# Nanobody design against a molybdopterin synthase sulfur carrier subunit

Target, from the Bacteroidota/Chlorobiota group: MKVTVKYFGVIAETVGKSEEVLELEQGLSVKELKDQQIKKYQISDAASLQIAVNQNLNKEVELKDGDEVAFLPPFAGG

Starting nanobody, numbered sequentially along the chain: QVQLVESGGGLVQAGGSLRLSCTASGRTEEIDQAAWFRQAPGKEREFLATVDPSGDLNYYMDSVKGRFTISRDKGKNTVYLQMDSLKPEDTAVYYCTATFDNKKYKAYWGQGTQVTVSS

All structures and binding outcomes here are computed predictions, not laboratory measurements.

## CDR2 and CDR3 at the interface

Round 1. The binder's Leu57, in CDR2, rests against target Lys6, Phe8 and Ser18. What does Leu57Ser do?

Prediction: Computed binding is about the same, and the starting design remains the incumbent. Serine only grazes Phe8, suggesting that the leucine's packing contributes little.

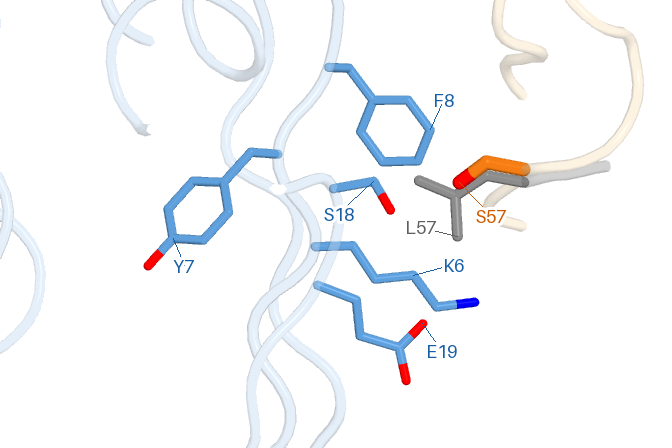
Leu57Ser near target Lys6, Phe8 and Ser18, with the old side chain gray, the new one orange and target residues blue. Throughout, dashed lines are the polar contacts of just the one model drawn; a bond that most other predictions lack is treated as absent in the text.

Round 2. In the binder's CDR3, Thr99 has no lasting target contact. How does Thr99Phe fare?

Prediction: Predicted affinity is higher, and this becomes the incumbent. The ring reaches target Pro73, Pro74 and Phe75, probably covering a nonpolar patch that threonine is too short to use.

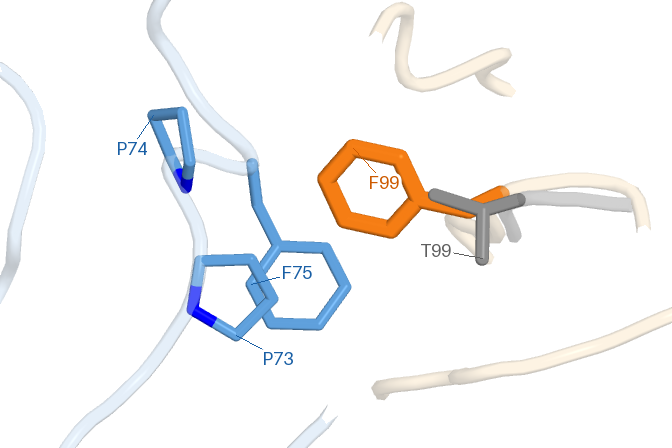
Thr99Phe beside target Pro73, Pro74 and Phe75.

Round 3. The binder's Gly55, in CDR2, makes no regular contact with the target. What follows from Gly55Phe?

Prediction: Computed binding goes down sharply, and the substitution is dropped. No reliable pose emerges, so contacts cannot explain the loss.

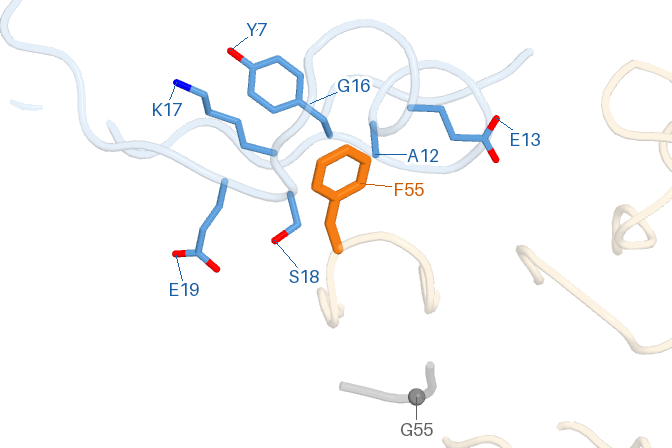
Gly55Phe overlaid on the earlier design's pose, near target Ala12, Glu13 and Ser18.

Round 4. Binder Leu57 still lies against target Lys6, Phe8 and Ser18. What does Leu57Ser do with Phe99 present?

Prediction: Predicted affinity hardly moves, and the incumbent stays. Serine just brushes Phe8 and Ser18, again implying a tolerant position.

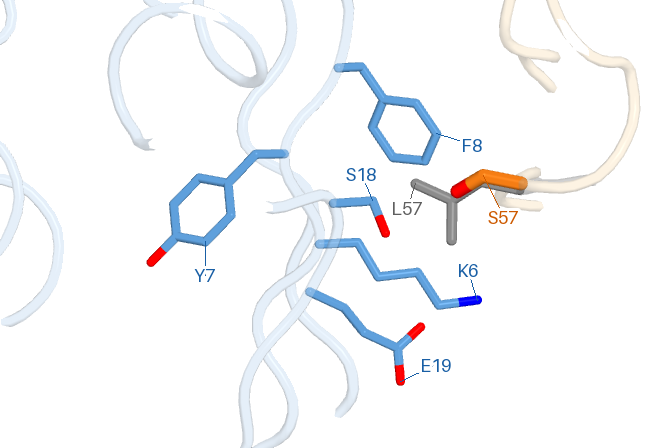
Leu57Ser near target Lys6, Phe8 and Ser18.

Round 5. Binder Ala35 (CDR1) and Thr97 (CDR3) both touch target Phe75, while Leu57 meets Lys6, Phe8 and Ser18. What about Ala35Phe/Leu57Val/Thr97Ile?

Prediction: This is expected to be a much weaker binder and is discarded. Its placement is uncertain. Enlarging two neighbors of Phe75 might crowd that ring, but no single substitution can be blamed.

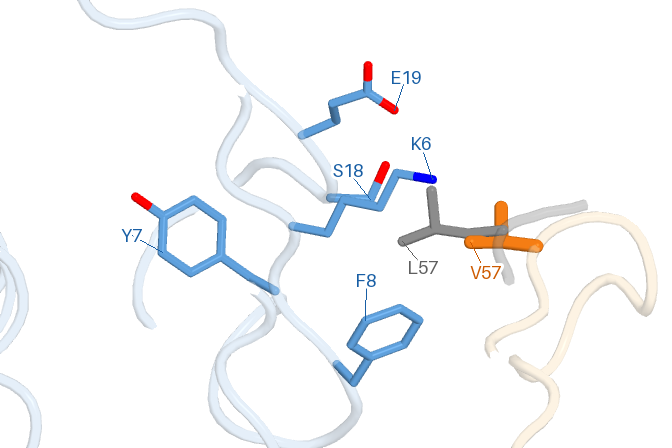
Leu57Val near target Lys6, Phe8 and Ser18.

## Around target Phe8 and Phe75

Round 6. The binder's Tyr59, in CDR2, packs against target Phe8, Ala52, Glu68, Val69 and Ala70, and hydrogen-bonds to the backbone of Ala52, Asn54 and Glu68. How does Tyr59Leu compare?

Prediction: Computed binding goes down, so tyrosine stays. Leucine touches only Phe8 and Leu72, and binder Asn58 loses its backbone hydrogen bond to target Lys6. A short aliphatic side chain apparently cannot replace the ring's broad packing and polar anchoring.

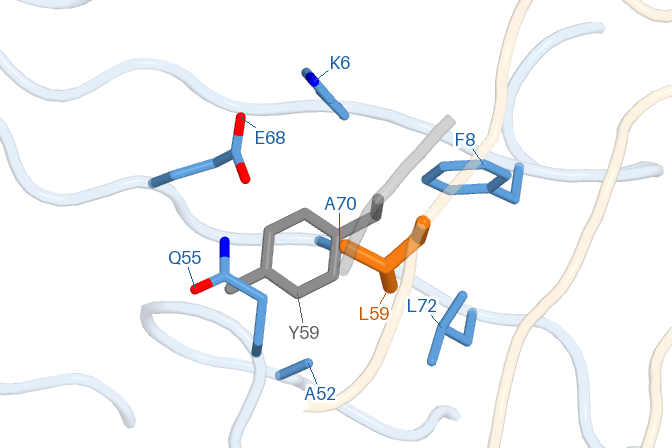
Tyr59Leu among target Phe8, Ala52, Glu68, Ala70 and Leu72.

Round 7. In the binder's CDR1, Gln33 contacts target Phe8, Gly9 and Phe75 and hydrogen-bonds to the Gly9 backbone. What is the effect of Gln33Leu?

Prediction: The variant is expected to be a stronger binder and takes over as incumbent. Leucine gives up the hydrogen bond but keeps the packing and adds Pro73. In these nonpolar surroundings, a well-fitting hydrocarbon seems worth more than the amide.

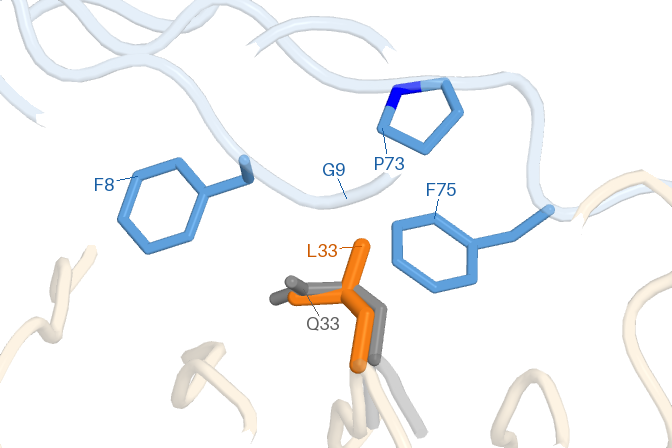
Gln33Leu among target Phe8, Gly9, Pro73 and Phe75.

Round 8. Binder Lys106, in CDR3, has no persistent partner on the target. Does Lys106Tyr change anything?

Prediction: Predicted affinity is essentially level, and lysine is retained. Tyrosine finds no partner either, probably lying too far away, while binder Lys104 loses contact with target Val10.

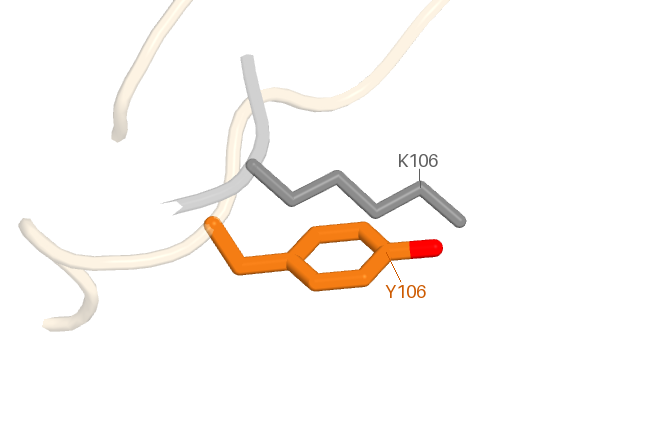
Lys106Tyr, with no target residue near enough to draw.

Round 9. Binder Gly55 still lacks a stable contact. How does Gly55Phe fare with Leu33 present?

Prediction: Predicted affinity is lower, so glycine stays. The ring lies against target Ala12 and Ser18, and binder Asp52 gains contact with Phe8 and a hydrogen bond to the Gly9 backbone. However, binder Leu33 leaves Gly9 and Lys104 leaves Val10. The ring may shift the binder, trading old contacts for new ones.

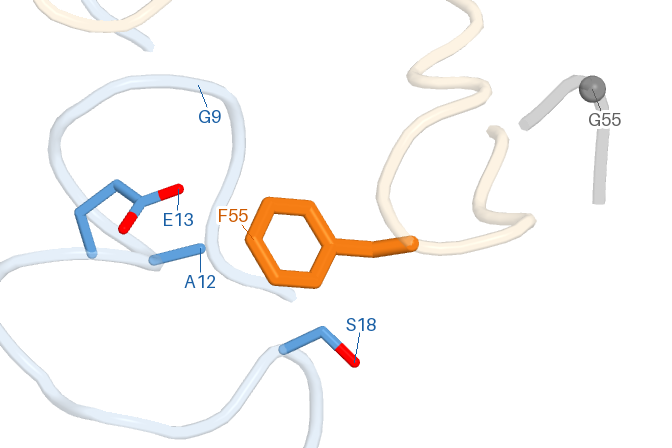
Gly55Phe near target Gly9, Ala12 and Ser18, with the old binder overlaid on the new pose.

Round 10. Binder Leu33 touches target Phe8, Gly9, Pro73 and Phe75; Thr50, in CDR2, touches Phe8; and Phe99 touches Pro73 and Phe75. What does Leu33Pro/Thr50Asn/Phe99Ile do?

Prediction: Computed binding goes down steeply, and the incumbent stands. The complex has no dependable structure. Disturbing several nonpolar contacts together is a plausible cause, though their separate effects are unknown.

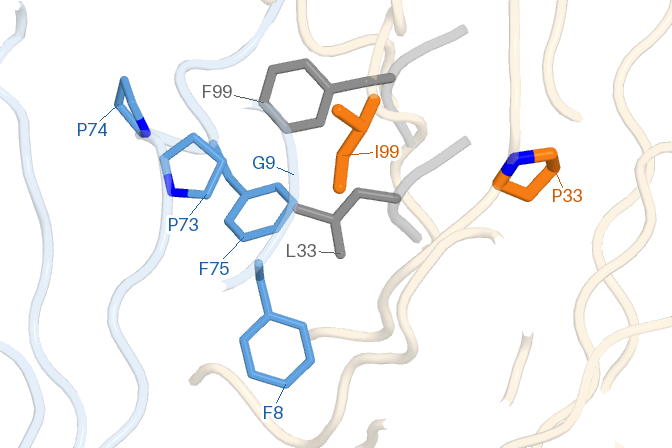
Phe99Ile and Leu33Pro overlaid on the earlier design's pose, near target Phe8, Gly9, Pro73 and Phe75.

Round 11. Binder Leu33 sits among target Phe8, Gly9, Pro73 and Phe75. What comes of Leu33Phe?

Prediction: Predicted affinity is far lower, and leucine is kept. Phenylalanine retains those neighbors and adds Leu72, so the contacts alone do not explain the drop. The rigid, bulkier ring may fit poorly in a space that suits leucine.

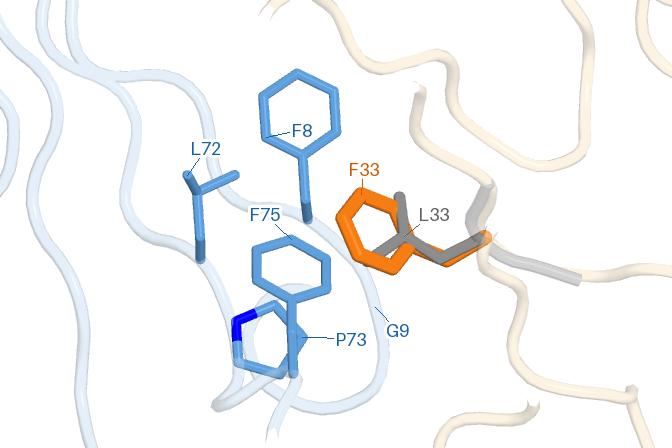
Leu33Phe among target Phe8, Gly9, Leu72, Pro73 and Phe75.

## Near the target's Val10–Glu13 helix

Round 12. Binder Glu29 (CDR1), Pro53 and Gly55 (both CDR2) have no consistent target contacts. How does Glu29Val/Pro53Phe/Gly55Phe compare?

Prediction: Computed binding holds roughly steady, and none is carried forward. Val29 and Phe53 remain out of contact. Phe55 again meets target Ala12 and Ser18, while binder Leu33 loses Gly9 and Phe75. The accompanying substitutions may offset the cost of Phe55, but the contacts do not show how.

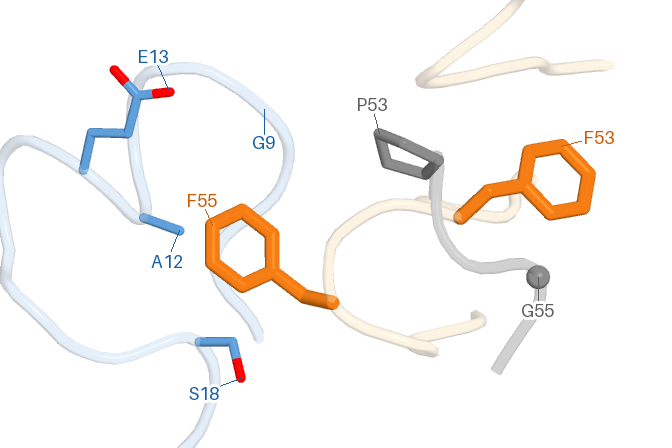
Gly55Phe and Pro53Phe near target Gly9, Ala12 and Ser18, with the old binder overlaid on the new pose.

Round 13. The binder's Tyr105, in CDR3, leans on target Val10. What does Tyr105Phe do?

Prediction: Predicted affinity is about unchanged, so the incumbent remains. Phenylalanine keeps the Val10 contact, suggesting that the hydroxyl is dispensable.

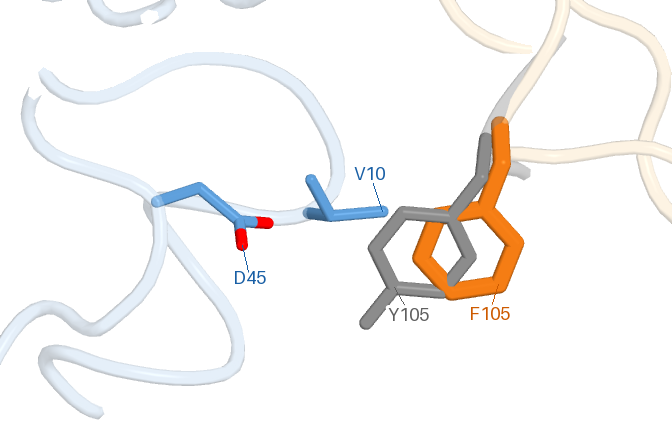
Tyr105Phe with target Val10 and Asp45.

## The target's strands and tail

Round 14. Binder Thr50 touches target Phe8, and Phe99 touches Pro73 and Phe75. Tyr59 spans Phe8, Ala52 and Glu68 to Ala70, with hydrogen bonds to the target backbone. What follows from Thr50Tyr/Tyr59Met/Phe99Tyr?

Prediction: A much weaker binder is expected, and it is set aside. No trustworthy pose results. Crowding at position 50 or loss of the ring at 59 could contribute, but neither is isolated.

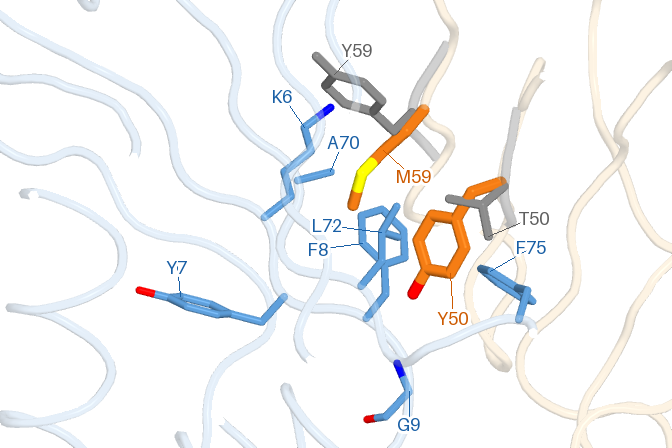
Tyr59Met and Thr50Tyr overlaid on the earlier design's pose, near target Phe8, Ala70 and Leu72.

Round 15. Binder Tyr59 makes those same contacts, Thr97 touches target Phe75, and Tyr105 touches Val10. How does Tyr59Trp/Thr97Asn/Tyr105His fare?

Prediction: Computed binding goes up, making this the incumbent. Trp59 covers target Phe8, Ala52, Val53, Asn54, Glu68 and Ala70 and hydrogen-bonds to the Glu68 backbone. Asn97 keeps the Phe75 contact and adds a hydrogen bond to its backbone, while His105 only skims Val10. The broad indole and the new hydrogen bond could both help, but the gain belongs to the set.

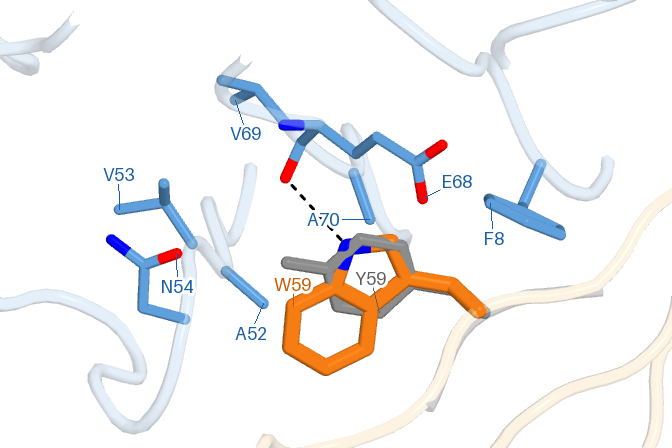
Tyr59Trp among target Phe8, Ala52, Val53, Asn54, Glu68 and Ala70.

Round 16. In the binder's CDR3, Ala107 packs against target Phe75, and its backbone hydrogen-bonds to that of Gly78. What is the effect of Ala107Ser?

Prediction: Predicted affinity is lower, so alanine stays. Serine hydrogen-bonds to the target's Ala76 backbone but loses both earlier contacts, and binder Phe47 also leaves Phe75. The hydroxyl probably disturbs the nonpolar seat for that ring.

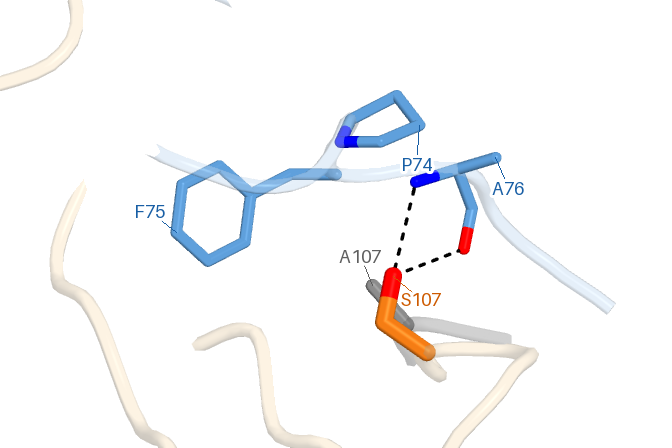
Ala107Ser beside target Pro74, Phe75 and Ala76.

## What the target favors

The best design comes from round 15 and carries Gln33Leu/Tyr59Trp/Thr97Asn/Thr99Phe/Tyr105His. Its predicted affinity is far higher than at the start, with moderate confidence in the modelled interface.

Its sequence: QVQLVESGGGLVQAGGSLRLSCTASGRTEEIDLAAWFRQAPGKEREFLATVDPSGDLNWYMDSVKGRFTISRDKGKNTVYLQMDSLKPEDTAVYYCNAFFDNKKHKAYWGQGTQVTVSS

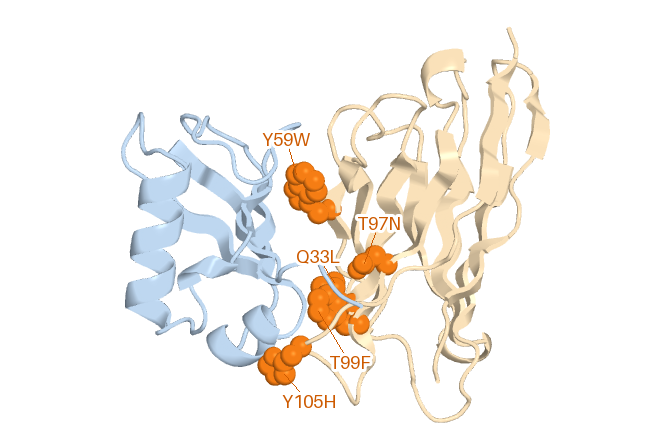
The whole final complex, with the target pale blue, the binder pale orange and side chains that differ from the start as orange spheres.

The predictions favor close nonpolar packing around target Phe8 and the Pro73–Phe75 stretch. On the binder, that means a medium aliphatic side chain, leucine, at 33, phenylalanine at 99 and a small alanine at 107. Position 59 appears to suit a large aromatic that can hydrogen-bond to the target backbone. Binder Ala35, Phe37, Phe47 and Asn97 also surround Phe75, and binder Lys65 and Lys104 form salt bridges with target Glu68 and Glu13, respectively, though none of these is tested alone.

Binder positions 57, 105 and 106 tolerate the single substitutions tried, without predicted gain. The predictions argue against phenylalanine at 33, leucine at 59, serine at 107 and phenylalanine on its own at 55, even though each of them makes a new contact.